The target is a DUF2116 family Zn-ribbon domain-containing protein from Bacteroidota.

Target sequence: MEKRICLFCNEAINGRSDKKFCSDLCRNAHNNKLNSNENNYVRNLILMLRKNRRILQHVLTTDKITLAKQKLLDLGFNFKYITHTQITRNGHQYNYCFEYGYMLLDSGLVLVVKKQIESEHKS

Starting nanobody, numbered sequentially along its chain: QVQLVESGGGLVQAGDSLRLSCAASGLISYIDGLGWFRQAPGREREFVASIDLGSGITYGTDSVKGRFAISRDNAKNTMYLQMNSLKPEDTAVYYCAAVVDPEDSPVKEYWGQGTQVTVSS

Structure prediction before any mutation:
């Protein structure tokens, strides 16, 4: 019989040629490990996005605010993590972390808004 | 259209004070925020201070914190930068900028022509 190894424990597998695990215990442990790693990855991304959302919520003391990009960086905002973008009818792009959005201006000033998507979907 | 004109620059000694002015004209009712920026020779333009006109909240970069203060006079449509305890490294051309967000037009930034500040040791 050709030697095959278990994907979890690396021991030899006996039996049908389509077996990938030496037992149900090893199959379950492998699947649990894969799900845990994937869940950790997704959970960490969501935590980064939620942190960004909280920072935007914190700075937005009125309906709209203009502030420096550096103020967001000082608060720990990460410009790499957004949930989606919205392009206005005039071609400007807002970046959103859930319901809070920002537009980065060429100067490095930033315009922060909430729920801008609803007011800018009309064409 | 918004026009911005800076004034108040000059040559001063280290430790002196200056007040820069930025006069705004044109369609100024749509200005959401104002800022001061500076550019020294051979360097990129850098942020100095800003004010959000809706809330009145200000922010200044760390290198000028406690020495520079941004303010405005609504009656004159003028923004100020009070610069105290000036250092040679504050030498630059200072620009004001306005963020204009009209209801039915794109967000735009308008810039002044700049005013030179030179601080000798």
């Amino acid at each position: 019989m050709e030697k095959r190894i278990c994907l979890f424990c690396n021991e030899a597998i006996n039996g049908r040629s389509d077996k990938k695990f030496c037992s149900d215990l090893c199959r379950n442990a492998h699947n649990n490990k894969l799900n845990s790693n994937e869940n950790n990855y997704v959970r960490n991304l969501i935590l980064m996005l939620r942190k960004n959302r909280r920072i935007l919520q914190h700075v937005l003391t009125t309906d709209k605010i203009t502030l420096a990009k550096q103020k967001l960086l000082d608060l720990g905002f990460n410009f790499k993590y957004i949930t989606h973008t919205q392009i206005t009818r005039n071609g400007h792009q807002y970046n959103y972390c859930f319901e809070y959005g920002y537009m980065l201006l060429d100067s490095g000033l930033v315009l922060v808004v909430k729920k801008q998507i609803e007011s800018e979907h009309k064409s | 259209q918004v026009q911005l004109v800076e004034s108040g620059g000059g040559l001063v000694q280290a430790g002196d004070s200056l007040r820069l002015s930025c006069a705004a004209s044109g369609l100024i009712s749509y200005i959401d925020g104002l800022g001061w920026f500076r550019q020294a020779p051979g360097r990129e333009r850098e942020f100095v201070a800003s004010i959000d006109l809706g809330s009145g909240i200000t922010y200044g970069t760390d290198s000028v914190k406690g020495r520079f203060a941004i303010s405005r006079d609504n009656a004159k449509n003028t923004m100020y930068l009070q610069m105290n305890s000036l250092k040679p490294e504050d030498t630059a051309v200072y620009y004001c900028a306005a963020v204009v967000d009209p209801e039915d037009s794109p967000v735009k930034e308008y810039w002044g022509q700049g005013t030179q500040v030179t601080v000798s040791s």

All structures and binding effects described here are computed, not measured.

What does D32T+E109F do, when the binder's Asp32 forms a salt bridge with target Lys64, and its Glu109 rests against target Leu105 and Ser107 while hydrogen-bonding to Ser107 and the Asp106 and Ser107 backbone?

Result: The pair is predicted to weaken binding greatly, so the starting design remains the running best. The mutant cannot be placed reliably on the target. Lost polar contacts are a plausible cause, but either mutation could be responsible.

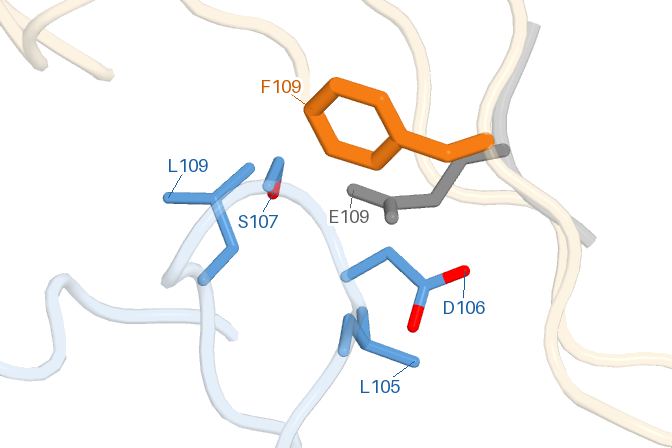
E109F overlaid on the earlier pose, with the old side chain gray, the new one orange, and target Leu105, Asp106, Ser107 and Leu109 blue. The close-ups each come from a single predicted structure, whose polar contacts are dashed; the text goes by what most predictions agree on, which may be fewer bonds.

How does D32N+P106L fare, removing the charge that pairs with target Lys64 and replacing a CDR3 proline that lies against target His92?

Result: The modelled interaction gets stronger, and this mutant becomes the running best. In CDR1, Asn32 hydrogen-bonds to target Thr66, while binder Leu106 only grazes target Asn90 and His92. Binder Asp101, already salt-bridged to target Lys64, now packs against it too, which may make a second acid unnecessary.

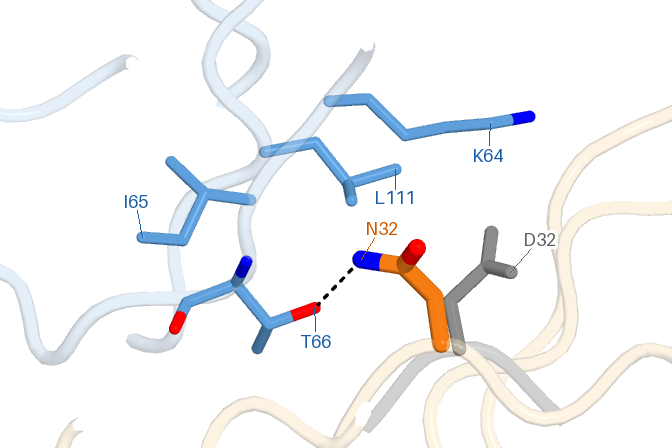
D32N beside target Lys64, Ile65, Thr66 and Leu111.

What about S105T+E109L in CDR3, where Ser105 brushes target Asn90 and His92, and binder Glu109 touches target Leu105 and hydrogen-bonds to the Asp106–Ser107 loop?

Result: This mutant comes out far behind in the prediction and is dropped. No dependable binding arrangement emerges. Both mutants lacking binder Glu109 behave this way, suggesting that a hydrophobic side chain cannot replace its hydrogen bonds, although neither changes it alone.

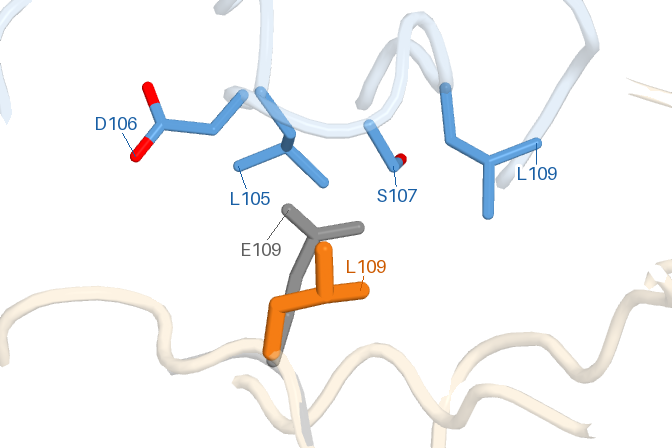
E109L overlaid on the earlier pose, near target Leu105, Asp106, Ser107 and Leu109.

What follows from Y59F+V99A? In CDR2, Tyr59 contacts target Ala68, Gln70, Lys71 and Asp74, hydrogen-bonding to the last; in CDR3, Val99 meets target Thr66, Leu105 and Leu109.

Result: Predicted binding is about the same, and the running best stays. Binder Phe59 lies against target Leu67 and Lys71, while binder Ala99 makes only faint contact. Binder Pro102 gains contacts with target Thr88, Asn90 and His92, but binder Asn32 loses its hydrogen bond and Phe47 leaves target Leu109. Gains and losses may cancel.

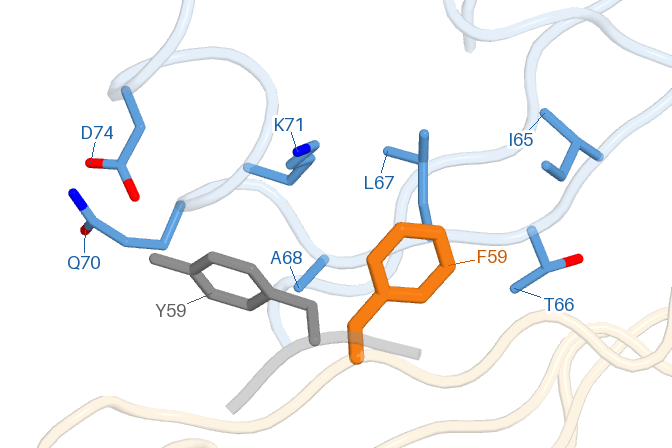
Y59F with target Leu67, Ala68, Gln70, Lys71 and Asp74.

How does the binder respond to D52T+V99L? Its CDR2 Asp52 sits against target Ile65 and hydrogen-bonds to the Thr66 backbone, and its Val99 touches target Thr66, Leu105 and Leu109.

Result: The combination is computed to be highly unfavorable and is discarded. With no trustworthy bound structure, the cause is uncertain: threonine may miss the backbone hydrogen bond, or the larger leucine may crowd its neighbors.

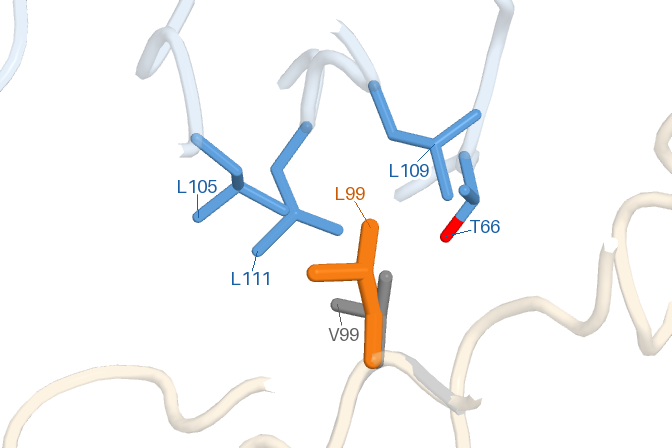
V99L overlaid on the earlier pose, among target Thr66, Leu105, Leu109 and Leu111.

What happens with Y59L+D101H, which replaces the tyrosine spanning target Ala68, Gln70, Lys71 and Asp74 and the CDR3 aspartate salt-bridged to target Lys64?

Result: The modelled interaction gets weaker, so neither mutation is kept. Binder Leu59 contacts target Leu67 and Lys71. Binder His101 meets target Lys64 and Leu111 and hydrogen-bonds to Tyr94. These contacts apparently fail to make up for losing the tyrosine ring, the salt bridge, or both.

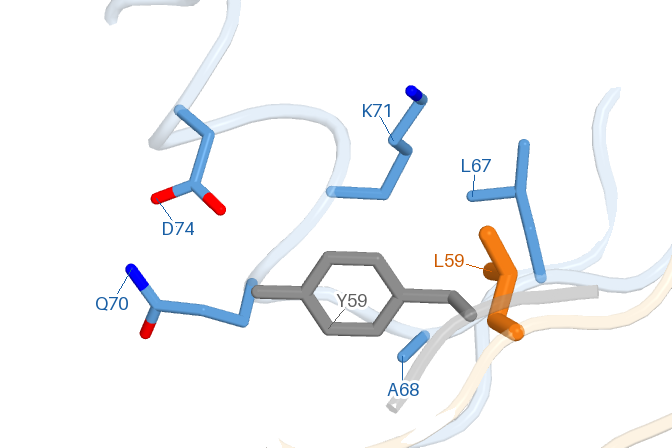
Y59L near target Leu67, Ala68, Gln70, Lys71 and Asp74.

What is the effect of E103G, at a CDR3 glutamate with no lasting contact with the target?

Result: The prediction is essentially unchanged, and the mutation is not adopted. Glycine makes no consistent contact either, though binder Ser105 now reaches target Thr88. The glutamate side chain probably contributes little to the interface.

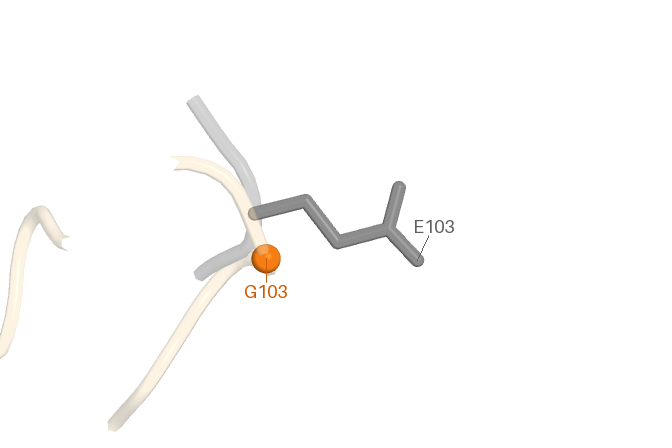
E103G, with no target residue close enough to draw.

Where does G33A+P102S lead, given that Gly33 in CDR1 only skims target Thr66 and Pro102 in CDR3 has no regular partner?

Result: The pair is predicted to boost binding and joins the running best. Binder Ala33 packs against target Thr66, while binder Ser102 stays unengaged. Binder Asp104 gains a backbone hydrogen bond to target Asn90, although binder Asn32 loses its hydrogen bond and Glu109 sits near the like-charged target Asp106. The new methyl may fill a small gap, or removing proline may let CDR3 settle differently.

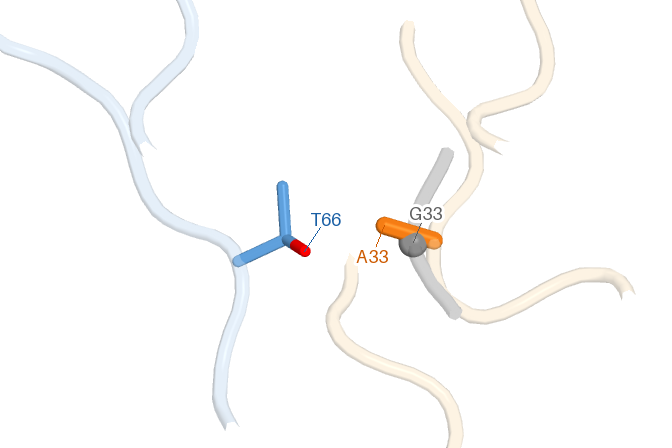
G33A next to target Thr66.

What does D101I do, putting a hydrophobic side chain in place of the binder's salt bridge to target Lys64?

Result: It comes out ahead in the prediction and is carried forward. Binder Ile101 packs against target Lys64 and Leu111. Binder Asn32 regains its hydrogen bond to target Thr66, while binder Ser105 loses a backbone bond to target Asn90. Lysine has a long hydrocarbon stem, and together with the leucine it likely offers a surface better suited to nonpolar packing than to an acid.

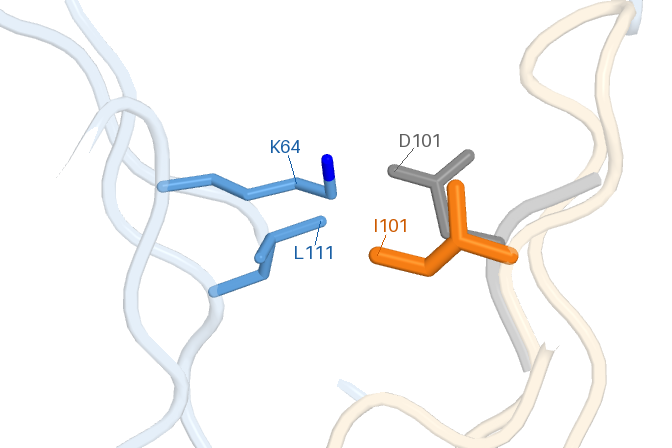
D101I with target Lys64 and Leu111.

How does Y59R compare, where the binder's tyrosine lies along target Ala68, Gln70 and Lys71 and hydrogen-bonds to Asp74?

Result: Arginine is predicted to diminish binding, so tyrosine stays. Binder Arg59 keeps the same packing partners and forms a salt bridge with target Asp74, so the contacts alone do not explain the decline. Perhaps a flexible, positive side chain beside target Lys71 costs more than the bridge returns.

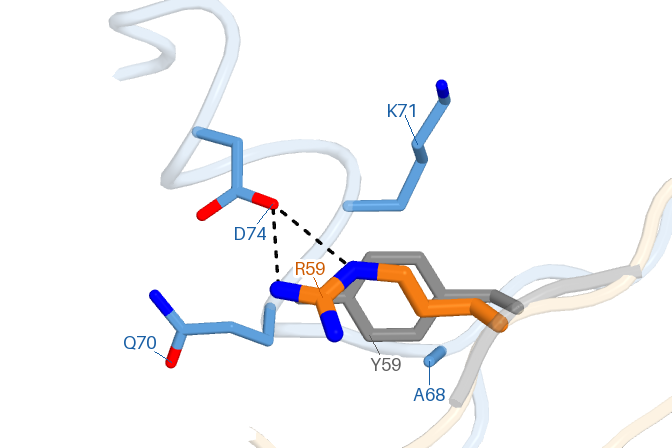
Y59R beside target Ala68, Gln70, Lys71 and Asp74.

What comes of Y59H+I101F, changing both that tyrosine, with its hydrogen bond to target Asp74, and the isoleucine resting on target Lys64 and Leu111?

Result: This mutant is computed to be unfavorable and is set aside. Binder His59 contacts target Leu67 and Lys71, while binder Phe101 keeps isoleucine's partners and Asn32 gains contact with target Lys64. The smaller, more polar histidine ring may pack less well, but a poorer fit of phenylalanine is also possible.

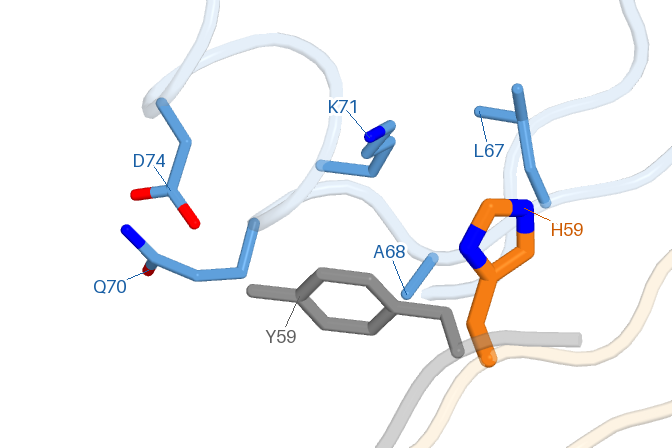
Y59H among target Leu67, Ala68, Gln70, Lys71 and Asp74.

What if D52Y+S105F adds two aromatic rings? Binder Asp52 holds target Ile65 and the Thr66 backbone, whereas binder Ser105 scarcely reaches target Asn90 and His92.

Result: The modelled interaction gets much weaker, and the running best stands. The mutant finds no convincing position on the target. Tyrosine may be too bulky to take over aspartate's backbone contact, though the phenylalanine could also interfere.

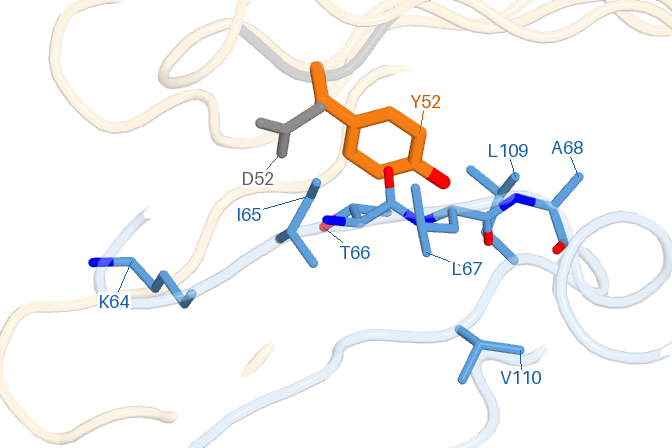
D52Y overlaid on the earlier pose, near target Lys64, Ile65, Thr66 and Leu67.

How does D52Y+Y59F turn out, altering the CDR2 residues that hydrogen-bond to the target's Thr66 backbone and Asp74, respectively?

Result: These mutations are predicted to diminish binding sharply and are not retained. Again the bound arrangement is too uncertain to read. Because Y59F appears earlier in a mutant with little net effect, suspicion falls mainly on D52Y.

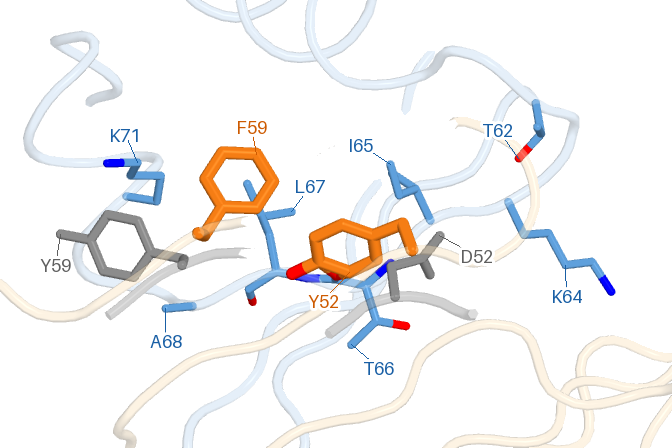
D52Y+Y59F with target Ile65, Thr66, Leu67, Ala68 and Lys71.

What about I101Y+V107R in CDR3? Ile101 covers target Lys64 and Leu111, while binder Val107 nestles against target His92 and Met103 and makes a backbone hydrogen bond to His92.

Result: In the prediction this mutant falls far behind the running best, which is kept. Binder Tyr101 retains isoleucine's partners, but Arg107 has no stable contact. New backbone hydrogen bonds from binder Ser105 to target Asn90 and His92 apparently do not compensate. The likeliest explanation is that a long, charged side chain does not suit valine's compact site.

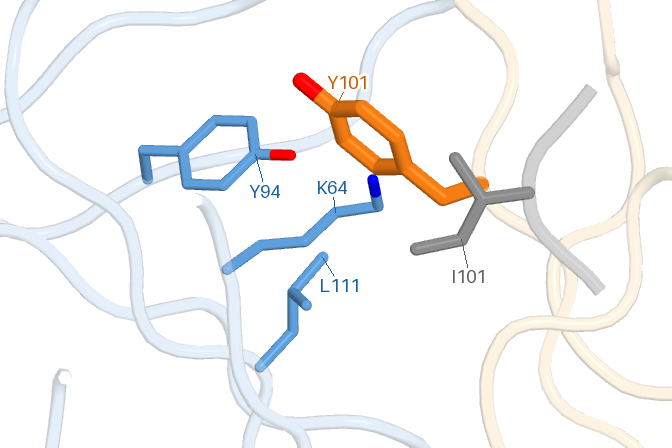
I101Y beside target Lys64, Tyr94 and Leu111.

What does Y59W change, enlarging the binder ring that contacts target Ala68, Gln70 and Lys71 and hydrogen-bonds to Asp74?

Result: The modelled interaction holds about level, and tyrosine remains. Binder Trp59 lies against target Ile65, Thr66, Leu67 and Lys71, without the Asp74 hydrogen bond. Broad aromatic packing therefore seems able to stand in for that bond.

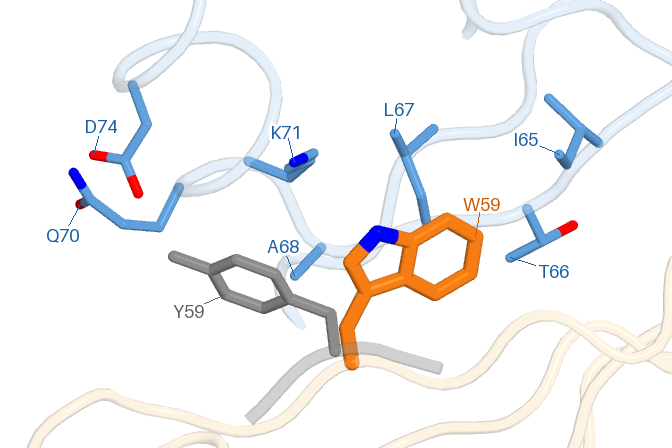
Y59W near target Ile65, Thr66, Leu67, Lys71 and Asp74.

How does D52M+Y59D fare, replacing the binder's aspartate at target Ile65 and Thr66 and its tyrosine at target Ala68, Gln70, Lys71 and Asp74?

Result: The pair is predicted to weaken binding severely and is dropped. Binder Met52 touches target Ile65 and Thr66 but lacks the backbone hydrogen bond, and binder Asp59 hardly reaches target Ala68 and Lys71. Losing both a polar anchor and an aromatic surface probably explains the outcome, though their shares are unknown.

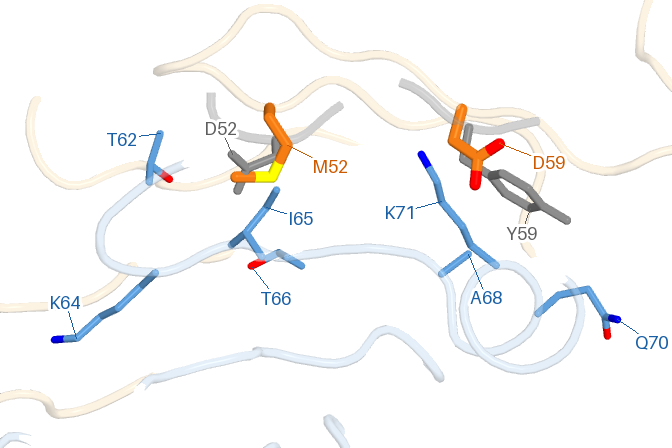
D52M+Y59D among target Ile65, Thr66, Ala68, Gln70 and Lys71.

Which design is best overall? The one carrying D32N+G33A+D101I+P102S+P106L, which comes out far ahead of the starting nanobody in the prediction.

Final sequence: QVQLVESGGGLVQAGDSLRLSCAASGLISYINALGWFRQAPGREREFVASIDLGSGITYGTDSVKGRFAISRDNAKNTMYLQMNSLKPEDTAVYYCAAVVISEDSLVKEYWGQGTQVTVSS

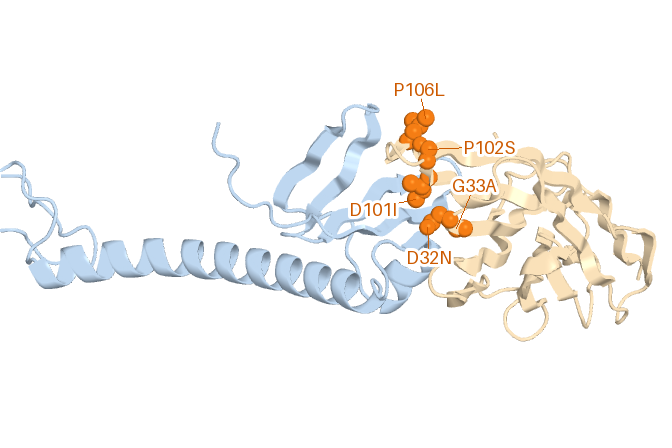
The whole final complex, with the target pale blue, the binder pale orange, and side chains that differ from the start as orange spheres.

What does this target want from a binder? Along the target's Lys64–Thr66 stretch, the predictions favor a binder with Asp52 to hydrogen-bond to the backbone, neutral Asn32 and small Ala33 at target Thr66, and hydrophobic Ile101 against target Lys64 and Leu111. Of the retained mutations, only D101I shows its benefit in isolation. At binder position 59, they favor a large, uncharged aromatic ring, such as tyrosine or tryptophan, beside target Lys71.

The favored design also keeps compact, nonpolar Val107 at target His92 and Met103, with binder Asp104 and Leu106 at target Asn90. Its Glu109 hydrogen-bonds to the target's Asp106–Ser107 loop, and its Val99 meets target Leu105. Framework residues Phe37, Phe47 and Trp111, never varied, supply aromatic packing around target Ala68, Ser107 and Leu109.

The predictions argue against replacing binder Asp52, Val107 or Glu109, although that evidence comes entirely from double mutants, and against charged or small side chains at position 59. Nor do they reward salt bridges for their own sake: at binder positions 59 and 101, an uncharged side chain that packs against the target is computed to do better than one that pairs charges.